The site on UPF0212 protein VNG_0879C from Halobacterium salinarum poses a problem of mixed chemistry. Its strands and loops set nonpolar side chains beside charged ones, so a binder has to cover greasy surface without burying polar groups that lack a partner. The binder here is a nanobody (VHH), and a script chooses its substitutions. All structures and binding effects described here are computed, not measured.

Target sequence: MSNYVVAMEAAWLVRDVENSDDAIGVAVSEAGKRLNDQDLDYVEVEAGVTGCPACGEGLDAAFLAANTALVGLVLELTVFNADSDEHAQRIAKSEVGGALRDVPLEVIDVIEDGDAPAEEA

Starting nanobody: EVQLVESGGRLVRTGGSLRLSCAASGSVSAVALYGWFRQAPGKEREVVALIFVETGSTWHADFVKGRFTISRDNAKNTVYLQMNSLKPEDTAVYYCAAVRLRFLNIYWGQGTQVTVSS

Modelled complex:
């Protein structure tokens, strides 16, 4: 068994914003609040990178269309005492997906972060 | 990659109805949501409706207020926009979009023109 750091990407819809910076701020705040309300405040939330396949740019965290934005968020958590990276992914997606039921989620990275004895302190 | 082809745009009278279709092909298994956007001459592209693939949940912009309905046929990988009670201000090019997670890539169709006449 090992501990795993699991990173996920979420697609977050934000309304009534006029620019990308505001959209990103609202998305991070709303996601953090929703996670906190579900006792998942240990999940780290930060802006991710969005892509535009037509133009090839993927450097902004938000795509703004008029006053509505789609924001890419990266959610990160540590899963303790998992049997494998596949097991850690299922746990993370189940926990976060349960809290964010109407939000598309996908695991984007899994990193083994040590062995089970390291967590005893 | 994801390819999107819109169809169904045409000239209709005020109060009329129209259904747009968007056929998706390519790497569609990774698509997290589909949407319809529109762009009128001289205006910014705006989101009209979204449908989430995993849950089937939908979202519609306030300015369409129950007049438009997005839906999806999973078997055909086809997304629809049913447009009722059309108004001249709905005149625009309508674009289908697909969003993949993993770097949040957005794919666009070529657009289909909807013109609503008085």

Numbering runs sequentially along each chain and follows no antibody scheme. Residues belong to the nanobody unless marked as the target's. In the starting model, CDR3 lies against the target strands carrying Glu9, Val71 and Leu105, and CDR2 reaches target Leu13, Asp102 and Pro104. The framework covers target Phe63, Ala65 and Thr68 and forms a salt bridge with target Arg15. Each trial is made from, and compared with, the working design, meaning the best one so far.

Trial 1 puts tyrosine in place of Leu101 and arginine in place of Leu104, both in CDR3. Leu101 sits against target Ala10, Ala11 and Pro104 through Glu106, while Leu104 meets target Thr50, Val71 and Gly72. Predicted binding is reduced, and the variant cannot be placed reliably on the target. Larger, more polar side chains may suit these contacts poorly, though the two effects cannot be separated.

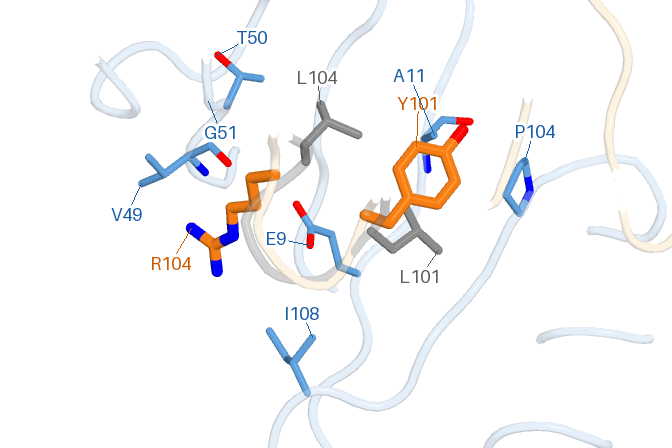
Tyrosine in place of Leu101 and arginine in place of Leu104, overlaid on the earlier pose near target Glu9, Thr50 and Pro104, with old side chains gray, new ones orange and target residues blue. The close-ups each come from a single predicted structure, whose polar contacts are dashed; the description keeps to bonds found in a majority of the models.

Trial 2 tries valine in place of Ala32, a CDR1 residue that only grazes target Pro104. The substitution is predicted to improve binding and enters the working design. Valine rests against the proline ring, so its extra methyl groups probably close a small nonpolar gap.

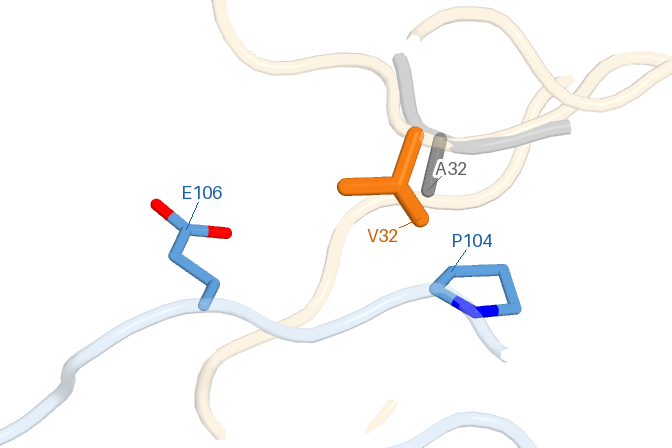
Valine in place of Ala32, beside target Pro104 and Glu106.

Trial 3 combines serine in place of Ala30 in CDR1 with lysine in place of Ser57 in CDR2. Ala30 brushes target Glu106, and Ser57 hydrogen-bonds to target Asp102. Predicted binding is essentially unchanged, and neither is kept. Ser30 finds no lasting partner, while Lys57 lies against target Asp102 and forms a salt bridge. An ion pair may gain little over a hydrogen bond once the cost of shedding water is paid.

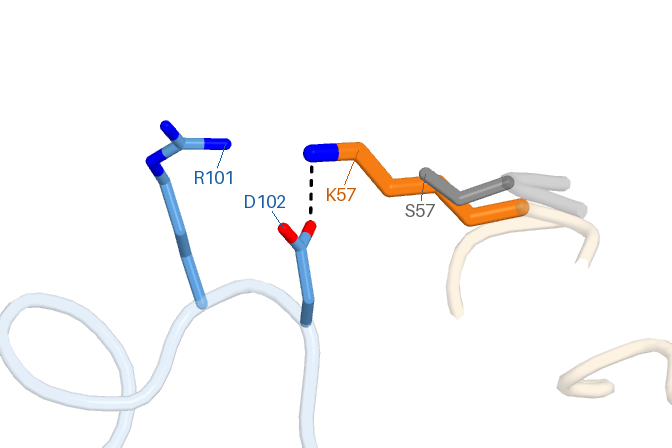
Lysine in place of Ser57, with target Arg101 and Asp102.

Trial 4 has valine in place of both Ala30, at the edge of target Glu106, and Leu101, which spans target Glu9 through Ala11, Leu105 and Glu106. The pair is predicted to be strongly deleterious, and no dependable binding geometry emerges. Valine may be too short to bridge the strands as Leu101 does, although position 30 could contribute.

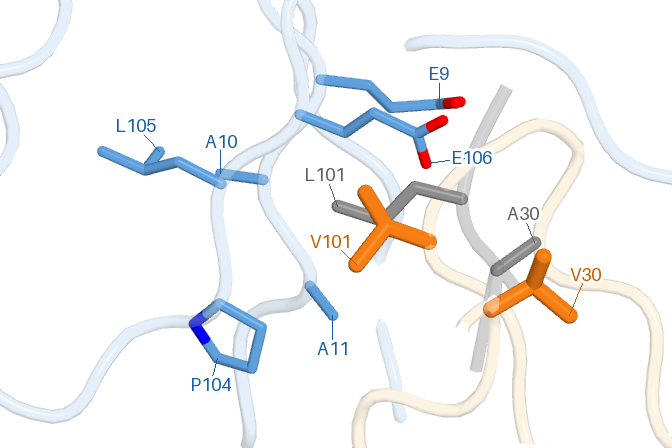
Valine in place of Leu101 and Ala30, near target Ala10, Ala11, Leu105 and Glu106.

Trial 5 introduces phenylalanine in place of Val32, histidine in place of Leu101 and glutamine in place of Leu104. Val32 touches target Pro104, Leu101 bridges the same strands, and Leu104 meets target Thr50 and Leu70 while its backbone bonds to target Glu9. Predicted binding is greatly reduced, and the model is too uncertain to assign contacts. Making both leucines polar plausibly costs hydrophobic burial, and the ring at position 32 may add crowding.

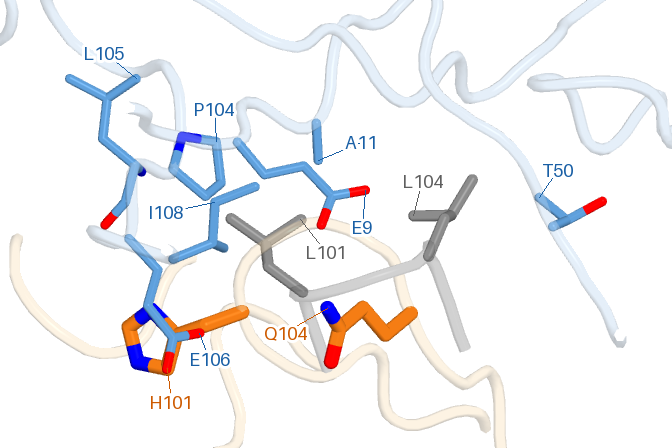
Histidine in place of Leu101 and glutamine in place of Leu104, overlaid on the earlier pose near target Glu9, Thr50 and Leu105.

Trial 6 sets isoleucine in place of both Leu101 and Leu104, which hold the contacts just described. This is predicted to impair binding severely, leaving no trustworthy pose. Isoleucine matches leucine in size and greasiness but branches closer to the backbone, which suggests that shape matters at one or both positions.

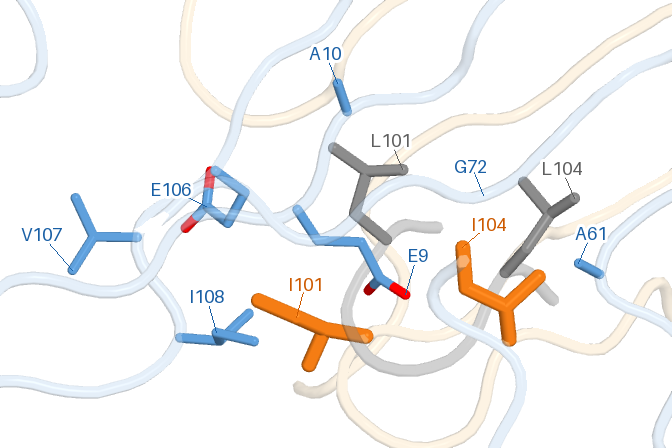
Isoleucine in place of Leu104 and Leu101, with target Glu9, Ala10, Gly72 and Glu106.

Trial 7 puts alanine in place of Val32 and, in CDR2, asparagine in place of both Phe52 and Thr55. Val32 and Phe52 lean on target Pro104, and Phe52 also covers target Asp102, which Thr55 only skims. The combination is predicted to boost binding and becomes the working design. Asn55 hydrogen-bonds to the backbone of target Arg101, while Ala32 and Asn52 make only light contact. Leu33 now settles on target Pro104, and Leu101 loses target Ala10. The new bond and the repacking may outweigh what is given up, but no single substitution can be credited.

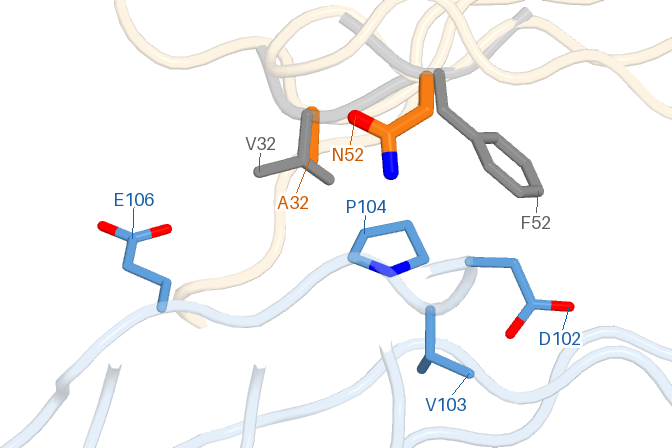
Asparagine in place of Phe52 and alanine in place of Val32, near target Asp102, Val103 and Pro104.

Trial 8 tests tryptophan in place of Glu54 in CDR2, with phenylalanine in place of both Leu104 and Asn105 in CDR3. Glu54 forms a salt bridge with target Lys93, Leu104 touches target Ala62, Leu70 and Val71, and Asn105 just reaches target Leu59. The set is predicted to be neutral and is not adopted. Trp54 lies on target Pro104 and Leu105, Phe104 on target Ala61 and Leu70 through Gly72, and Phe105 on target Leu59. Added nonpolar contact may offset the lost salt bridge.

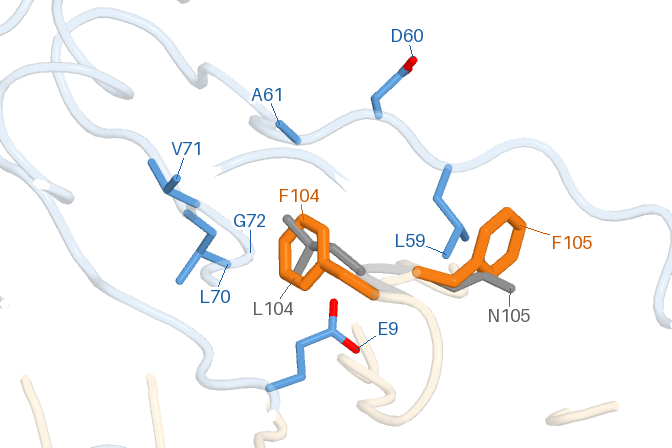
Phenylalanine in place of Leu104 and Asn105, with target Leu59, Ala61, Leu70 and Val71.

Trial 9 pairs methionine in place of Glu54, the partner of target Lys93, with leucine in place of Val99, a CDR3 residue lightly touching target Leu70. Together they are predicted to diminish binding sharply. Neither new side chain holds a contact with the target. The salt bridge appears to be lost without compensation, and the larger Leu99 might also disturb CDR3.

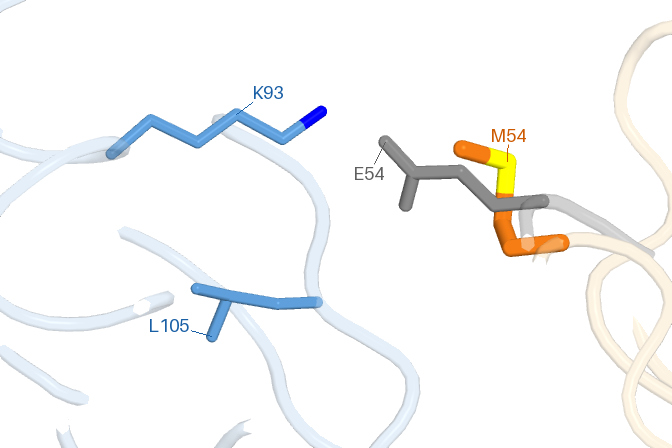
Methionine in place of Glu54, near target Lys93 and Leu105.

Trial 10 brings threonine in place of Asn52, leucine in place of Phe103 and histidine in place of Leu104. Asn52 skims target Asp102 through Pro104. Both CDR3 residues bond to target Glu9 through their backbones, and Leu104 also meets target Ala62, Leu70 and Val71. Predicted binding is much reduced, with no reliable placement of the nanobody. A polar histidine on that nonpolar patch is one possible cause among the three.

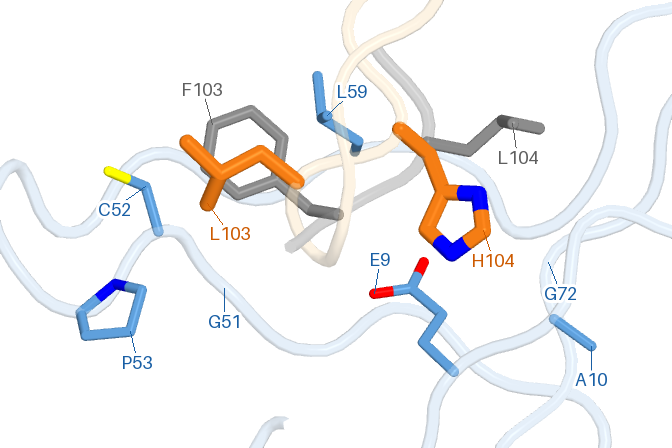
Histidine in place of Leu104 and leucine in place of Phe103, overlaid on the earlier pose near target Glu9, Cys52, Leu59 and Gly72.

Trial 11 puts valine in place of Arg100, a CDR3 residue with no persistent target contact, and arginine in place of Asn105, at the fringe of target Leu59. Predicted binding stays about the same, so the working design stands. Val100 also stays clear of the target, while Arg105 forms a salt bridge with target Glu57. That pair is probably too exposed to water to add much.

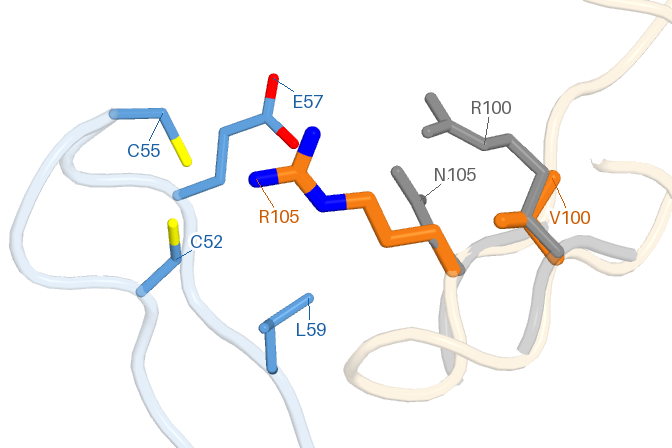
Arginine in place of Asn105 and valine in place of Arg100, with target Cys52, Glu57 and Leu59.

Trial 12 makes a single substitution, valine in place of Leu104, whose side chain rests on target Ala62, Leu70 and Val71. It is predicted to be highly deleterious. Val104 keeps the backbone hydrogen bond to target Glu9, but its packing shifts to target Glu9 and Gly72. The backbone bond is apparently not enough, and the side chain seems to need the reach to cover the patch around target Leu70.

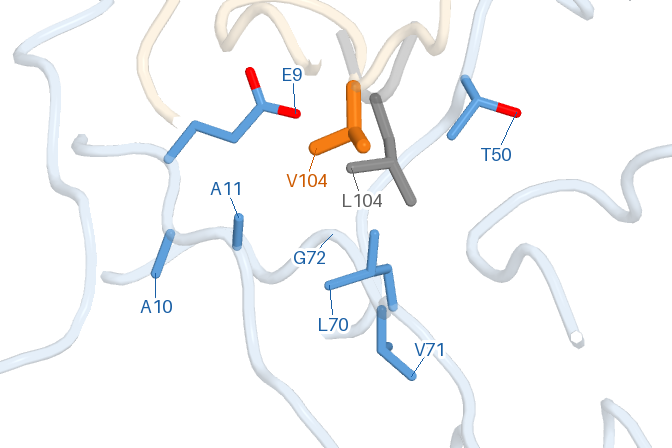
Valine in place of Leu104, among target Glu9, Leu70, Val71 and Gly72.

Trial 13 uses leucine in place of Tyr34 in CDR1 and isoleucine in place of Ser57. At this stage neither old residue engages the target consistently. Predicted binding is improved, and both substitutions are carried forward. Ile57 lies against target Arg101 and Asp102, while Leu34 stays out of contact. Elsewhere, Trp59 gains target Thr68, the His60 backbone bonds to target Arg15, and Asp62 comes near the like-charged target Asp16. Packing by isoleucine is a plausible source of the gain, but Leu34 could act indirectly.

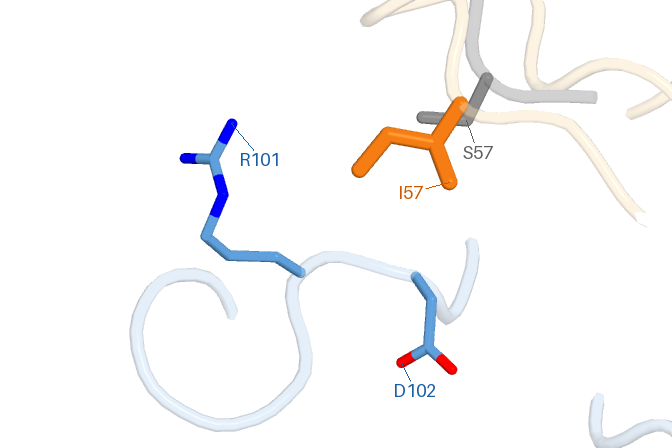
Isoleucine in place of Ser57, beside target Arg101 and Asp102.

Trial 14 has aspartate in place of Asn52 and glycine in place of Leu101. Asn52 lightly touches target Arg101, Val103 and Pro104, and Leu101 fits among target Glu9, Ala11 and Pro104 through Glu106. The pair is predicted to impair binding greatly, and the pose becomes uncertain. Glycine probably leaves a cavity and loosens CDR3, while aspartate may be unwelcome near target Asp102.

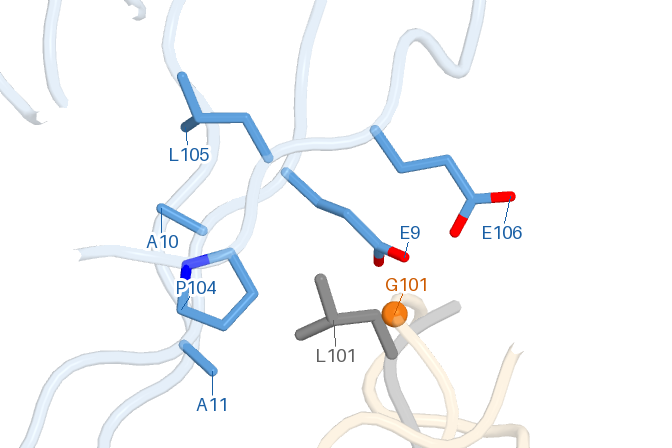
Glycine in place of Leu101, with target Glu9, Ala11, Pro104 and Glu106.

Trial 15 tries tyrosine in place of Ile106, the CDR3 residue resting on target Phe63. Predicted binding is sharply reduced. Tyr106 touches both target Phe63 and Leu70, and Leu33 also reaches target Leu70, but Leu104 loses that residue and Glu44 loses target Ala66. The larger ring seems to gain its contact by displacing better packing nearby.

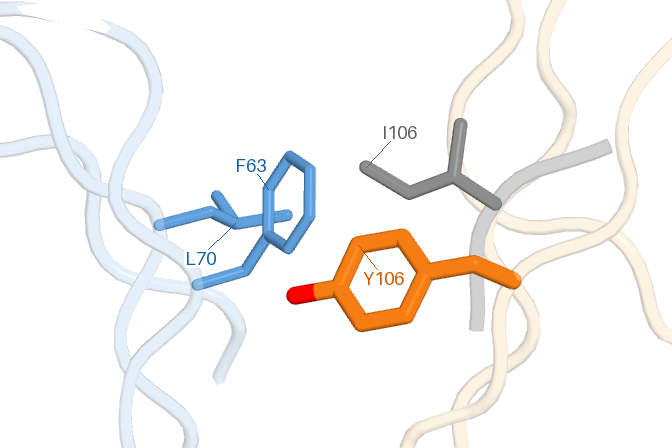
Tyrosine in place of Ile106, beside target Phe63 and Leu70.

Trial 16 puts leucine in place of Phe103 and histidine in place of Leu104. Phe103 now covers target Gly51, Cys52 and Leu59 and bonds through its backbone to target Glu9, while Leu104 sits on target Leu70. These substitutions are predicted to be very deleterious. Leu103 merely grazes target Thr50, and His104 leaves target Leu70 for target Glu9, Gly48, Thr50 and Gly72. Its hydrogen bond to the glutamate apparently cannot repay the contacts lost at the two positions.

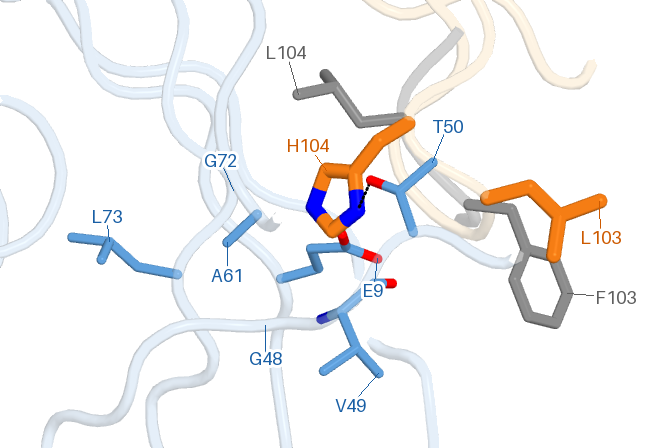
Histidine in place of Leu104 and leucine in place of Phe103, near target Glu9, Gly48, Thr50 and Gly72.

Trial 17 combines arginine in place of Leu33 in CDR1 with tyrosine in place of Arg102 and threonine in place of Ile106 in CDR3. Leu33 contacts target Pro104, the Arg102 backbone bonds to target Glu9, and Ile106 contacts target Phe63. The set is predicted to diminish binding greatly, and no credible pose results. Polar groups at two nonpolar contacts could explain this, though the tyrosine's part is unknown.

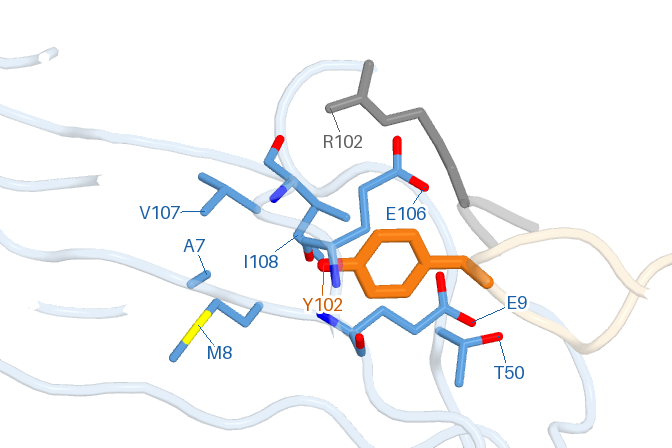
Tyrosine in place of Arg102, overlaid on the earlier pose near target Glu9, Val107 and Ile108.

Trial 18 tests arginine in place of Asn105, which by now has no stable partner on the target. The substitution is predicted to be neutral and is not kept. Arg105 only brushes target Cys52, without the salt bridge of trial 11. Together with trials 8 and 11, this suggests a tolerant position at the rim.

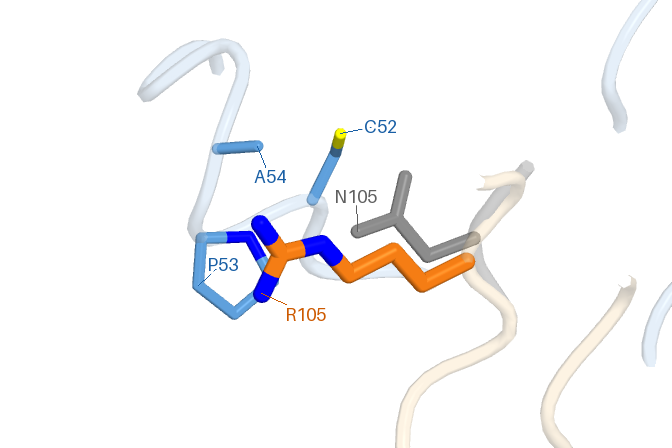
Arginine in place of Asn105, near target Cys52, Pro53 and Ala54.

Trial 19 sets tryptophan in place of Glu54, still paired with target Lys93. Predicted binding is reduced, and glutamate stays. Trp54 and Ala32 both come to rest on target Pro104, but this seems worth less than the salt bridge. In trial 8, the accompanying phenylalanines or the different background may have masked that cost.

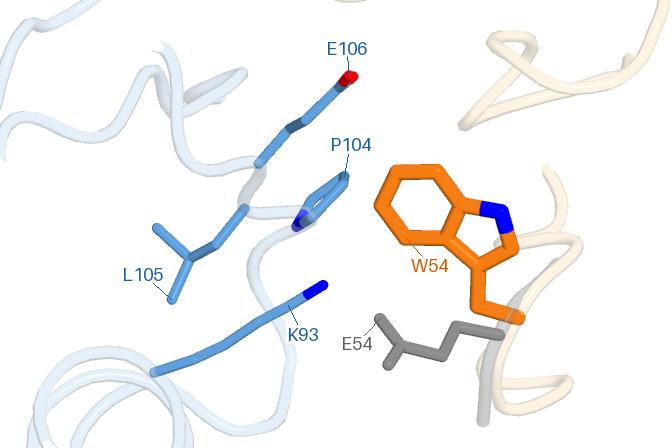
Tryptophan in place of Glu54, with target Lys93, Pro104 and Leu105.

The best design overall is that of trial 13. It carries leucine in place of Tyr34, asparagine in place of Phe52 and Thr55, and isoleucine in place of Ser57. Its predicted binding is greatly improved over the start, and its interface is modelled with confidence.

Final nanobody: EVQLVESGGRLVRTGGSLRLSCAASGSVSAVALLGWFRQAPGKEREVVALINVENGITWHADFVKGRFTISRDNAKNTVYLQMNSLKPEDTAVYYCAAVRLRFLNIYWGQGTQVTVSS

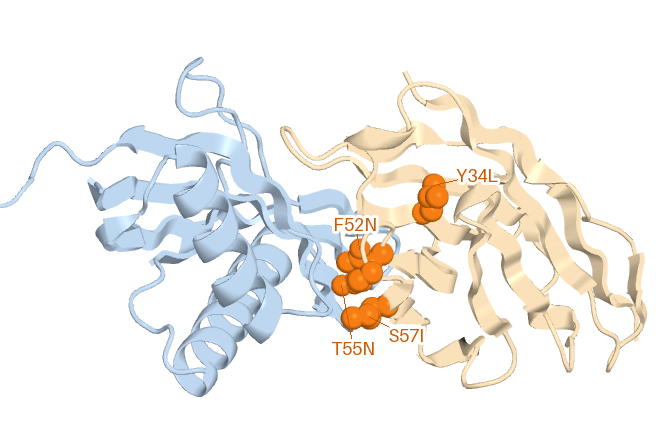
The whole final complex, with the target pale blue, the nanobody pale orange and side chains that differ from the start as orange spheres.

The predictions favor a binder whose CDR3 brings well-shaped nonpolar side chains to this target: Leu101 between target Ala11 and Leu105, Phe103 by target Cys52 and Leu59, Leu104 on target Leu70, and Ile106 on target Phe63. Backbone hydrogen bonds from Arg102 and Phe103 engage target Glu9. Single substitutions support the choices at 104 and 106, whereas the evidence for 101 and 103 comes only from combinations. Phenylalanine is tolerated at 104 in one such combination.

Around this core, the predictions favor glutamate at 54 facing target Lys93. As parts of successful combinations, they also favor Asn55 and Ile57 along the target loop at Arg101 and Asp102. Leu33 covers target Pro104, and Leu50 and Trp59 cover target Leu13. The framework contacts with target Arg15, Phe63, Ala65, Ala66 and Thr68 persist but are untested.

The models argue against shortened, beta-branched or polar replacements for the two CDR3 leucines, against tyrosine at 106, and against giving up the salt bridge at 54 without compensation. New salt bridges from positions 57 and 105 bring no predicted gain.